Biochemist: The target is Cmr5, a CRISPR type III-B/RAMP module-associated protein from Thermodesulfobacteriota: MPNLEQERAAYAWGCVQERDICTTDYVKLSKSAPALVMGNGLMQTLAFFKSKNKDHHNNLNLHIMNWLAQRFLGRQTTDFHQIMNFLHGKDSSVYRLATEETMELLRWIRQFAAAVNDSGE

The starting nanobody, numbered sequentially along its chain, is: QVQLVEYGGGSVQAGGYLRLSCVASGSSLGWLNMGWYRQAPGKERELVASISFVLRIKYADSVKGRFTISRDNAKNTVYLQMNSLKPEDTAVYYCAARSIFDLDTEYWGQGTQVTVSS

Predicted structure:
């Protein structure tokens, strides 16, 4: 059974390997997303991506939300309302852990997305 | 290793419905890209529907609006709800999976027959 670090890395790799996902726009968004989470907060970042409604925003949102659902809810969902209700309804310690987990995931996604784009040179 | 077993095939009249099940073992569905394929006699095996490990869904144009793929992680099972069945849907239906830990290996079930009569 893979450990959490292996699972997180494998998940991130699977995300960037999905056909038609790792576009130039997705790579650029993945580079800026950590700063958005740290500067504006996790919920605000997910809501911002939802409001933009471009393919790369929706894809990165899906990747983050599905990971958080697996980690904290023990199930898979990409339902924005369920994820926001979870994040809003929990105390600050759970919200902080979800933010940290998102940051760890985004580090892998950013590295893998850049690597795929770099090998395409 | 991932093992897949299909259930739910059978014979039905045109306009009817069936639900196929694919029970996976050896890996959680959270790590599997899964799909339903079908093969009619004398034809190539074709993708019917897929659901990725992040719940991204695709359908073949021929079944869009009539078939629905879904999953139940607690039962480690993927479903194919087939509505408004046509004789052209007659085929052996296969469940397939690919683990994100080994993207070069594809696992297949033995298949289940679906027969739609006029």
């Amino acid at each position: 059974m893979p450990n959490l670090e292996q699972e997180r890395a494998a998940y991130a790799w699977g995300c960037v390997q999905e056909r038609d996902i790792c576009t130039t726009d997705y790579v650029k968004l993945s580079k800026s997303a950590p700063a958005l989470v740290m500067g504006n907060g996790l919920m605000q970042t997910l809501a911002f991506f939802k409001s933009k409604n471009k393919d790369h925003h929706n894809n990165l949102n899906l990747h983050i939300m599905n990971w958080l659902a697996q980690r904290f809810l023990g199930r898979q969902t990409t339902d924005f309302h369920q994820i926001m209700n979870f994040l809003h309804g929990k105390d600050s310690s759970v919200y902080r852990l979800a933010t940290e987990e998102t940051m760890e995931l985004l580090r892998w996604i950013r590295q893998f997305a850049a690597a795929v784009n770099d090998s395409g040179e | 290793q991932v093992q897949l077993v299909e259930y739910g095939g059978g014979s039905v009249q045109a306009g009817g419905y069936l639900r196929l099940s694919c029970v996976a073992s050896g890996s959680s569905l959270g790590w599997l890209n899964m799909g339903w394929y079908r093969q009619a006699p004398g034809k190539e095996r074709e993708l019917v529907a897929s659901i990725s490990f992040v719940l991204r869904i695709k359908y073949a144009d021929s079944v869009k609006g009539r078939f629905t793929i879904s999953r139940d992680n607690a039962k480690n099972t993927v479903y194919l709800q087939m509505n408004s069945l046509k004789p052209e849907d007659t085929a052996v239906y296969y469940c397939a999976a690919r683990s994100i830990f080994d993207l070069d290996t594809e696992y297949w079930g033995q298949g289940t027959q679906v027969t739609v009569s006029s």

Structural biologist: All structures and outcomes here are computed, and none has been measured.

Biochemist: The first mutant carries p.Ser52Tyr and p.Arg56Tyr, in the binder's CDR2. What do the original residues touch?

Structural biologist: Ser52 hydrogen-bonds to target Glu18. Arg56 forms a salt bridge with that glutamate, packs on target Ile21 and hydrogen-bonds to target Asn59. Against the starting design, our incumbent, the mutant is computed to be unfavorable. It has no reliable pose, perhaps because tyrosine crowds position 52 and cannot replace arginine's charge.

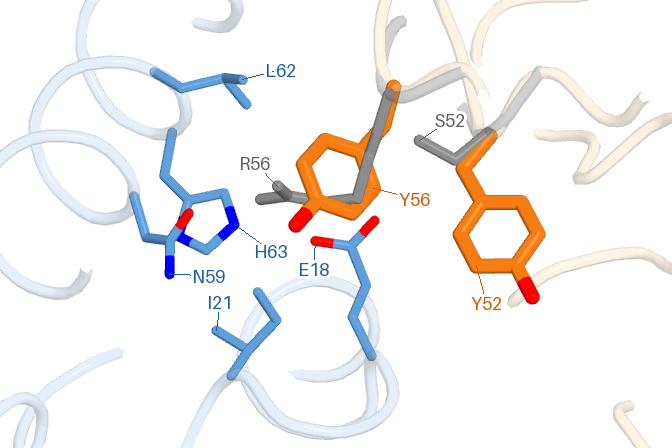
Swaps p.Ser52Tyr and p.Arg56Tyr, laid onto the earlier pose near target Glu18 and Ile21, with old side chains gray, new ones orange and target residues blue. Dashes in these pictures mark polar contacts in a single prediction; the discussion ignores those that don't recur across predictions.

Biochemist: What about p.Leu55Asn with p.Arg56His?

Structural biologist: Leu55 rests on target Gln76 and Thr77, beside the salt-bridging Arg56. This pair is computed to be unfavorable, and its placement is uncertain. Histidine, shorter and mostly uncharged, probably substitutes poorly for arginine.

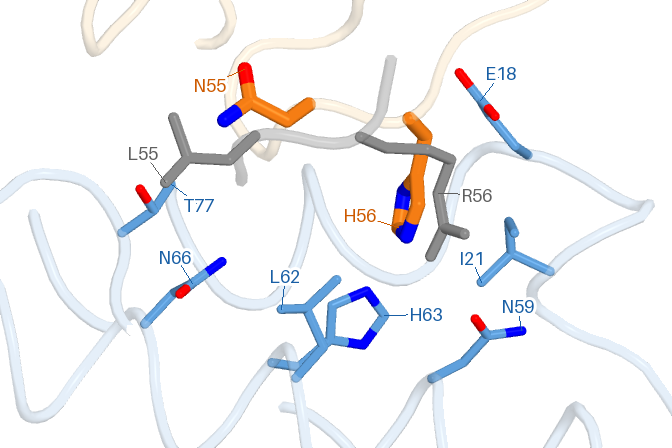
Swaps p.Leu55Asn and p.Arg56His near target Glu18, Asn59 and Thr77.

Biochemist: And p.Gly30Ser, in CDR1, with p.Leu55Met?

Structural biologist: Gly30 grazes target Gln70 and Gln76, while Leu55 lies against Gln76 and Thr77. The result is computed to be neutral, so the incumbent stays. Ser30 also just grazes, Met55 keeps only Gln76, and binder Leu103 picks up target Gln17.

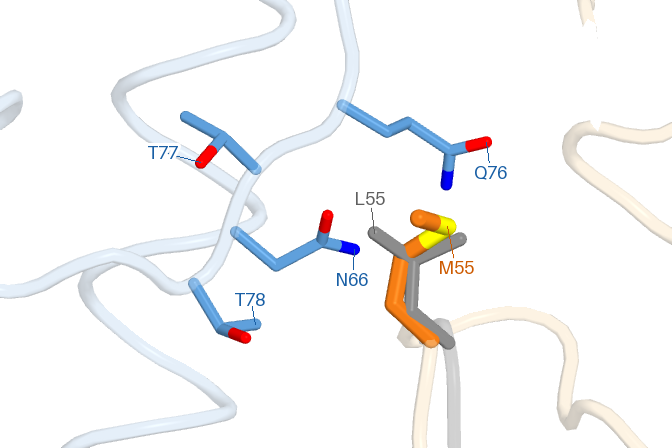
Swap p.Leu55Met near target Gln76 and Thr77.

Biochemist: How does p.Trp31His fare with p.Arg56Ala?

Structural biologist: Trp31 packs on target Glu7, and Arg56 pairs with target Glu18. Replacing both is computed to be unfavorable. No dependable pose emerges; losing either the broad ring or the charge could be responsible.

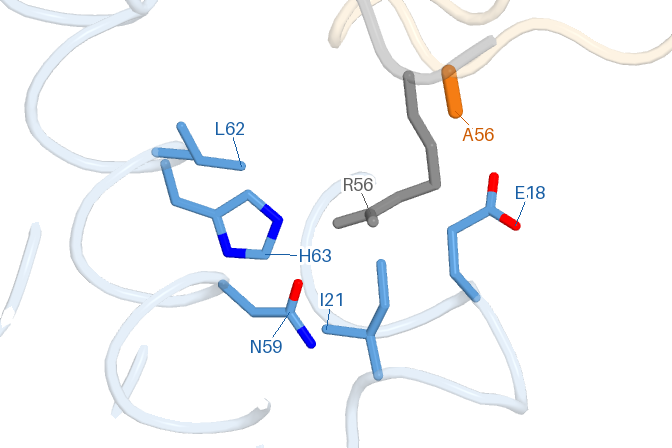
Swap p.Arg56Ala near target Glu18, Ile21 and Asn59.

Biochemist: Suppose p.Gly30Ser comes with p.Lys58Tyr, in CDR2.

Structural biologist: Gly30 skims target Gln70 and Gln76, and Lys58 has no consistent contact. This mutant is computed to be favorable and becomes the incumbent. Neither new side chain adds a firm contact. However, binder Val54 gains target Asn66, and Arg56 trades its bond to target Asn59 for one to the Arg19 backbone, plus packing on Leu62. The effect may be indirect, through the seating of CDR2.

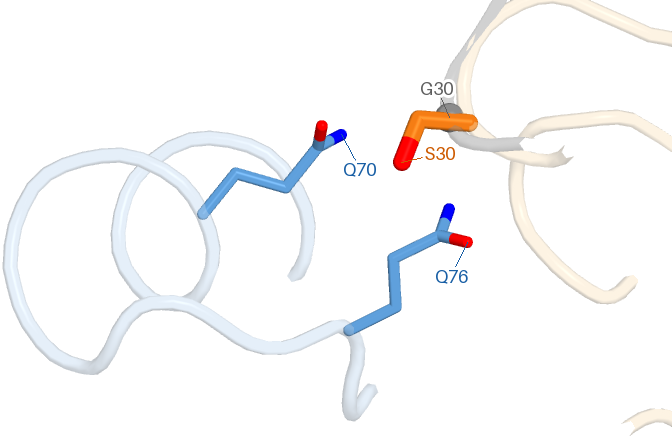
Swap p.Gly30Ser near target Gln70 and Gln76.

Biochemist: What happens with p.Phe53Leu in CDR2 and p.Phe101Tyr in CDR3?

Structural biologist: Phe53 packs on target Tyr11, Gly14, Cys15 and Glu18, its backbone bonding to Gln76. Phe101 covers target Pro2 and Ala10. The combination is computed to be strongly unfavorable, with no trustworthy pose. Glycine leaves a flat patch on the target helix, which may suit a ring better than branched leucine.

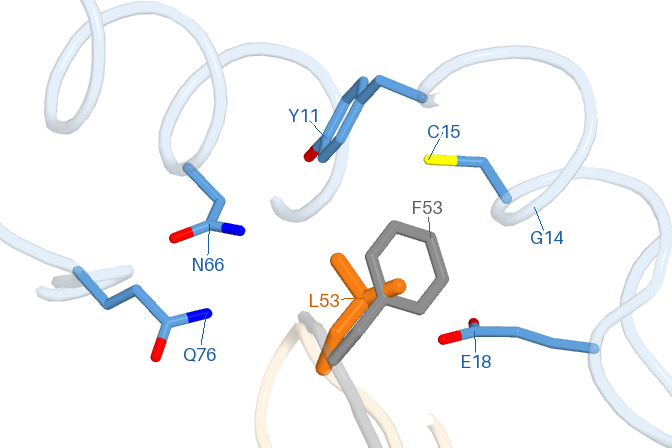
Swap p.Phe53Leu near target Tyr11, Gly14 and Cys15.

Biochemist: And p.Phe101Tyr with p.Leu103Tyr instead?

Structural biologist: Phe101 sits on target Pro2 and Ala10, and Leu103 on target Gln17. These swaps are computed to be neutral and are not kept. Tyr101 preserves its contacts, Tyr103 moves to target Trp13, and Arg56 adds packing on target Glu18. Since Tyr101 is tolerated here, Leu53 is the likelier cause of the previous loss.

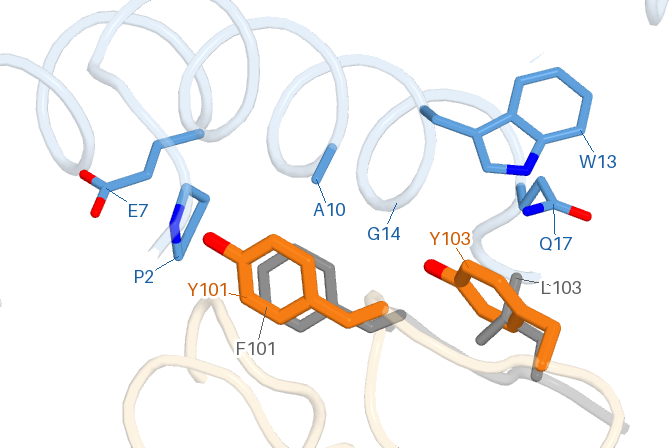
Swaps p.Phe101Tyr and p.Leu103Tyr near target Pro2, Ala10, Trp13 and Gln17.

Biochemist: How about p.Ser52Ile with p.Leu55Phe?

Structural biologist: Ser52 offers its hydroxyl to target Glu18, and Leu55 leans on target Gln76. This one is computed to be strongly unfavorable and cannot be placed reliably. Isoleucine cannot make that hydrogen bond, and both swaps add bulk that may crowd the loop.

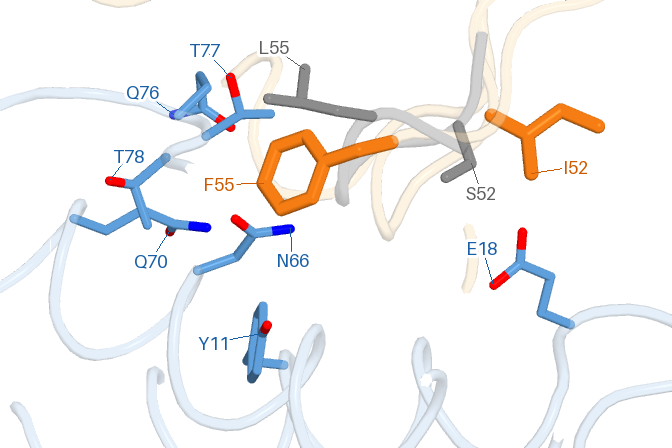
Swaps p.Ser52Ile and p.Leu55Phe near target Glu18 and Gln76.

Biochemist: What do p.Phe53Gln and p.Phe101Trp do?

Structural biologist: Phe53 lies over target Tyr11, Gly14 and Cys15, and Phe101 over Pro2 and Ala10. The mutant is computed to be unfavorable, its pose unresolved. Flexible glutamine may cover the helix poorly, or tryptophan may be too large.

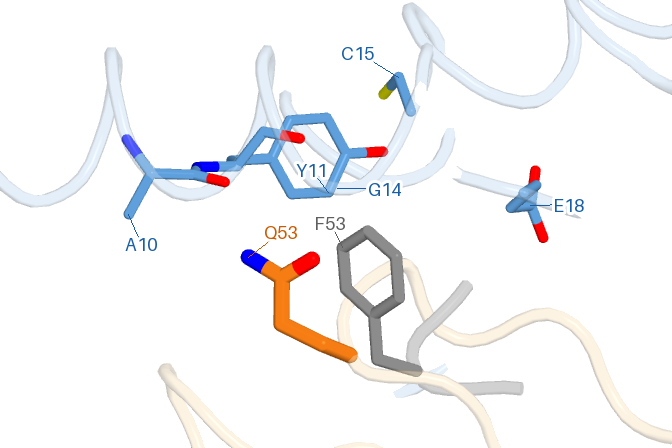
Swap p.Phe53Gln near target Tyr11, Gly14 and Cys15.

Biochemist: Take p.Leu55Gly with p.Ile100Val.

Structural biologist: Leu55 touches target Gln76, and Ile100, in CDR3, packs on target Ala10 and Gly14. Trimming both is computed to be favorable, giving a new incumbent. Gly55 makes no lasting contact, Val100 only brushes its partners, and binder Tyr58 now packs on target Arg19. Glycine's flexibility might ease the CDR2 turn, though the swaps are not separated.

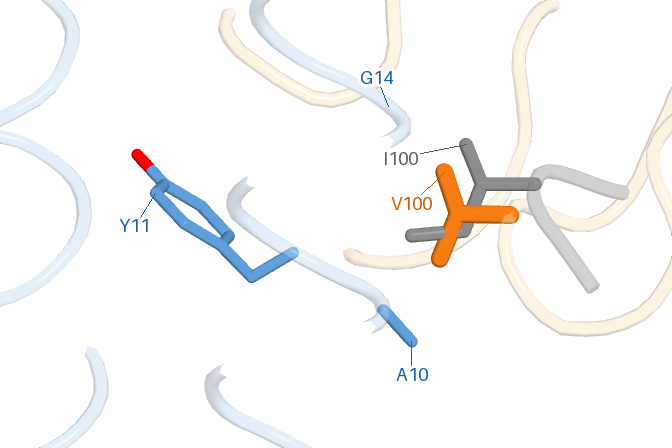
Swap p.Ile100Val near target Ala10, Tyr11 and Gly14.

Biochemist: What of p.Ser30Gly with p.Gly55Ile?

Structural biologist: Ser30 lightly touches target Gln70, and Gly55 has no steady partner. Together the swaps are computed to be strongly unfavorable. Both new residues merely graze target Gln76, and binder Val54 loses target His63. Beta-branched isoleucine may strain the turn, but losing Ser30 could also matter.

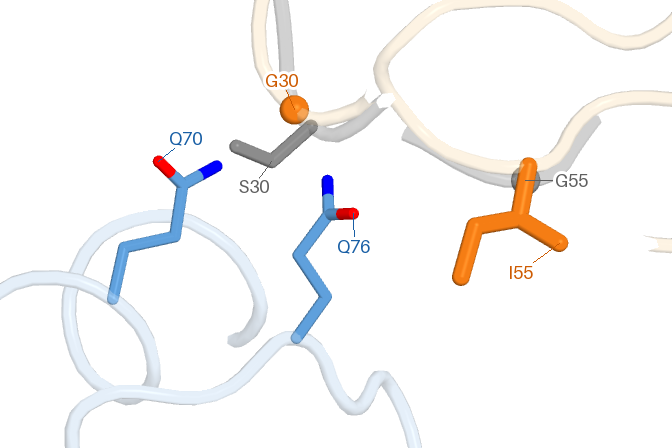
Swaps p.Ser30Gly and p.Gly55Ile near target Gln70 and Gln76.

Biochemist: And p.Trp31His with p.Phe53Tyr?

Structural biologist: Trp31 now packs on target Glu7 and Tyr11, while Phe53 covers the patch around target Gly14. The outcome is computed to be strongly unfavorable, without a credible pose. Tyrosine's hydroxyl may find no room against the helix, and histidine offers less surface than tryptophan.

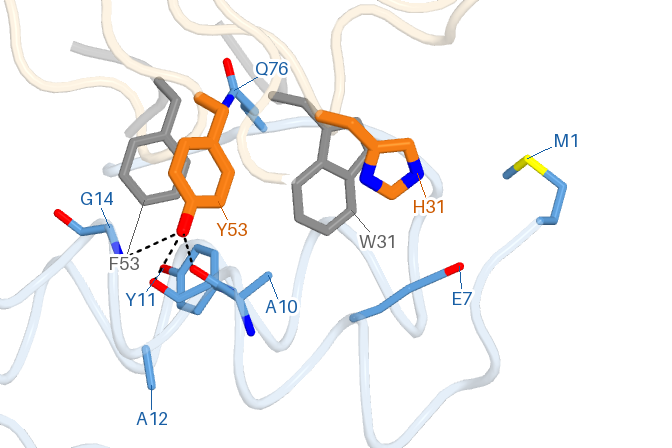
Swaps p.Trp31His and p.Phe53Tyr near target Glu7, Tyr11 and Gly14.

Biochemist: What about p.Phe53His with p.Val54Ala?

Structural biologist: Phe53 occupies that same patch, and Val54 contacts target Tyr11, Leu62, His63 and Asn66. This pair is computed to be favorable and takes over as incumbent. His53 still packs on Tyr11, Gly14 and Cys15, adding a hydrogen bond to the Tyr11 backbone, while its own backbone bonds to Asn66 as well as Gln76. Ala54 retains Tyr11 and Asn66. In CDR1, Leu29 gains a backbone bond to target Gln76 and Ser30 packs on Gln70, although Trp31 loses Tyr11. A compact, polar ring beside a smaller neighbor plausibly lets the loop sit closer.

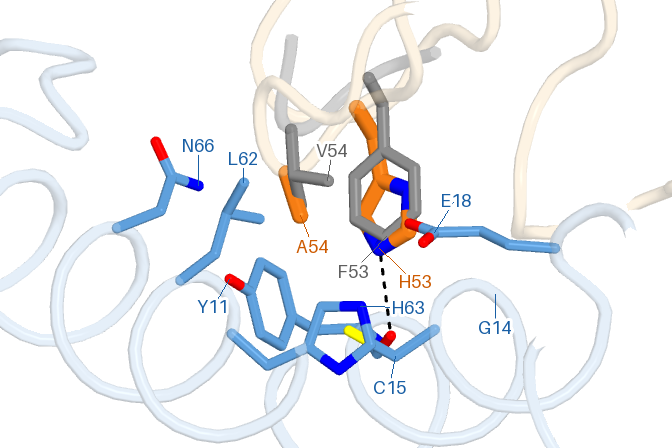
Swaps p.Phe53His and p.Val54Ala near target Tyr11, Gly14, Cys15 and Asn66.

Biochemist: How do p.Arg56Gln and p.Tyr58Phe compare?

Structural biologist: Arg56 engages target Glu18, Ile21, Leu62, Asn59 and the Arg19 backbone, while Tyr58 packs on Arg19. They are computed to be strongly unfavorable, leaving the pose undetermined. Glutamine can hydrogen-bond but cannot form the salt bridge, which probably matters more than the lost tyrosine hydroxyl.

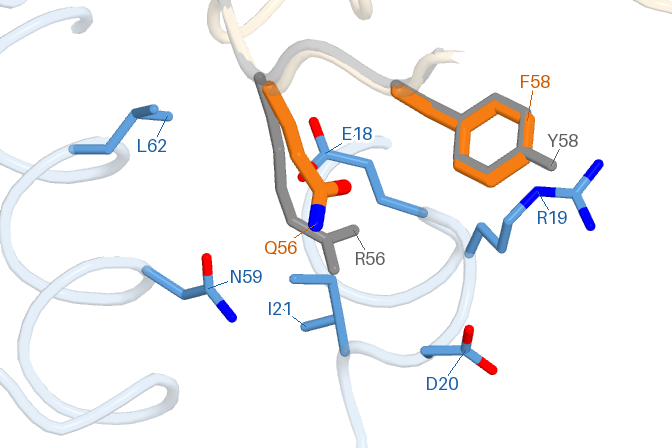
Swaps p.Arg56Gln and p.Tyr58Phe near target Glu18, Arg19 and Asn59.

Biochemist: Consider p.Ser52Arg with p.Ala54Gly.

Structural biologist: Ser52 bonds to and packs on target Glu18; Ala54 touches target Tyr11 and Asn66. The change is computed to be strongly unfavorable, and no convincing pose appears. Despite its complementary charge, arginine may not fit where serine does, and glycine gives up alanine's packing.

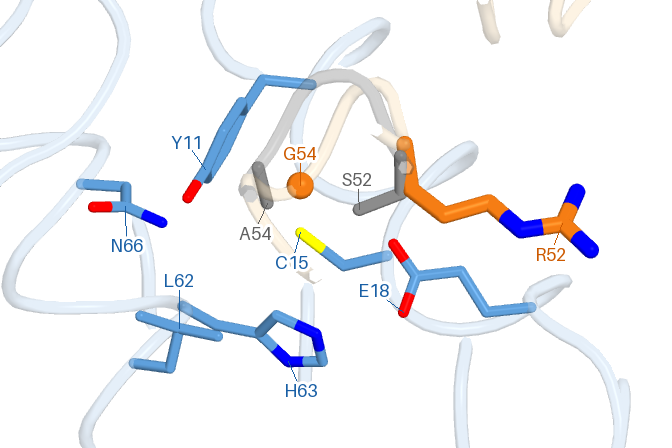
Swaps p.Ser52Arg and p.Ala54Gly near target Tyr11, Glu18 and Asn66.

Biochemist: And p.Ala54Leu with p.Tyr58Trp?

Structural biologist: Ala54 nestles against target Tyr11 and Asn66, and Tyr58 against target Arg19. Enlarging both is computed to be strongly unfavorable. With no reliable pose I can only infer crowding, perhaps from leucine between the target's helices.

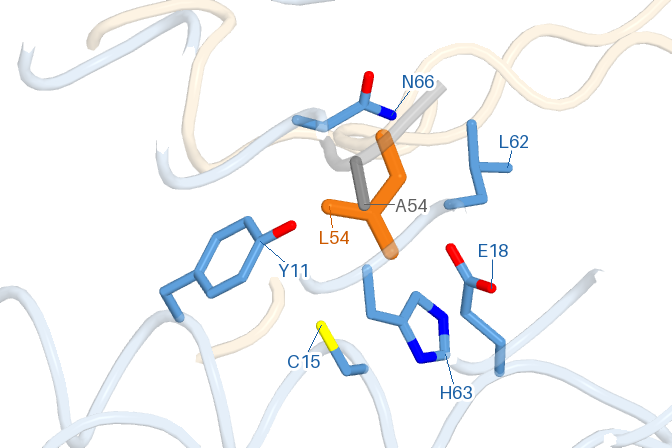
Swap p.Ala54Leu near target Tyr11, Leu62 and Asn66.

Biochemist: What about p.Leu29Asn with p.Arg56Gln?

Structural biologist: Leu29 bonds to target Gln76 through its backbone, and Arg56 holds the network around target Glu18. This mutant is computed to be strongly unfavorable, again with uncertain placement. Asparagine could keep a backbone bond, so suspicion falls on Gln56, shared with an earlier large loss.

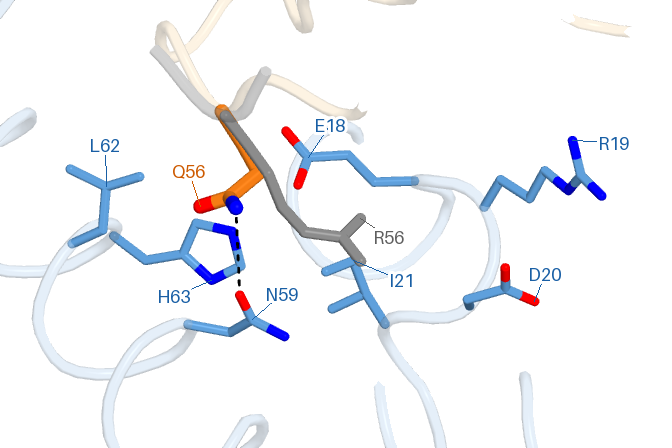
Swap p.Arg56Gln near target Glu18, Arg19, Ile21 and Asn59.

Biochemist: Which design is best overall?

Structural biologist: The incumbent carrying p.Gly30Ser, p.Phe53His, p.Val54Ala, p.Leu55Gly, p.Lys58Tyr and p.Ile100Val. It is computed to be far more favorable than the start, with moderate confidence in its interface: QVQLVEYGGGSVQAGGYLRLSCVASGSSLSWLNMGWYRQAPGKERELVASISHAGRIYYADSVKGRFTISRDNAKNTVYLQMNSLKPEDTAVYYCAARSVFDLDTEYWGQGTQVTVSS

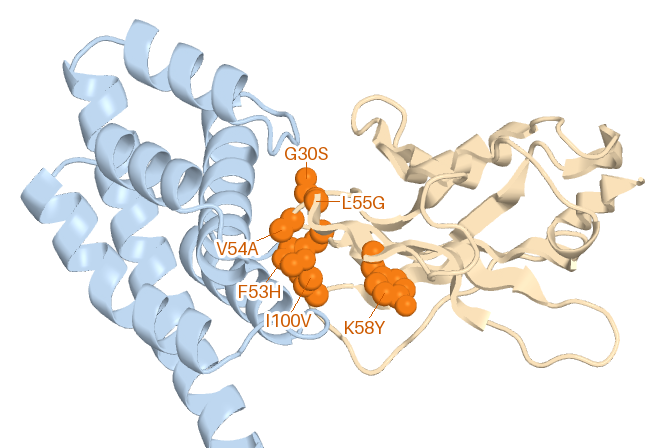
The final complex, with target pale blue, binder pale orange and side chains that differ from the start as orange spheres.

Biochemist: So what does this target want from a binder?

Structural biologist: The predictions favor an interface centered on CDR2, with a small hydrogen-bonding Ser52 and a long, positive Arg56 both meeting target Glu18. They favor a compact ring at 53 over target Tyr11, Gly14 and Cys15, with histidine adding a hydrogen bond. Alanine at 54 and glycine at 55 suit the turn, and Tyr58 lies on target Arg19.

Around that core, binder Trp31 packs on target Glu7 and Trp67, Ser30 on Gln70, and framework Arg71 bonds to Asn66. In CDR3, Val100 and Phe101 supply hydrophobic cover around target Ala10, and tyrosine appears tolerated at 101 and 103.

The predictions argue against replacing Arg56, enlarging Ser52, shrinking Trp31 to histidine, or using leucine, glutamine or tyrosine at 53. Glycine or leucine at 54 and isoleucine or phenylalanine at 55 also look risky. Because every swap came paired, these single-position preferences remain inferences.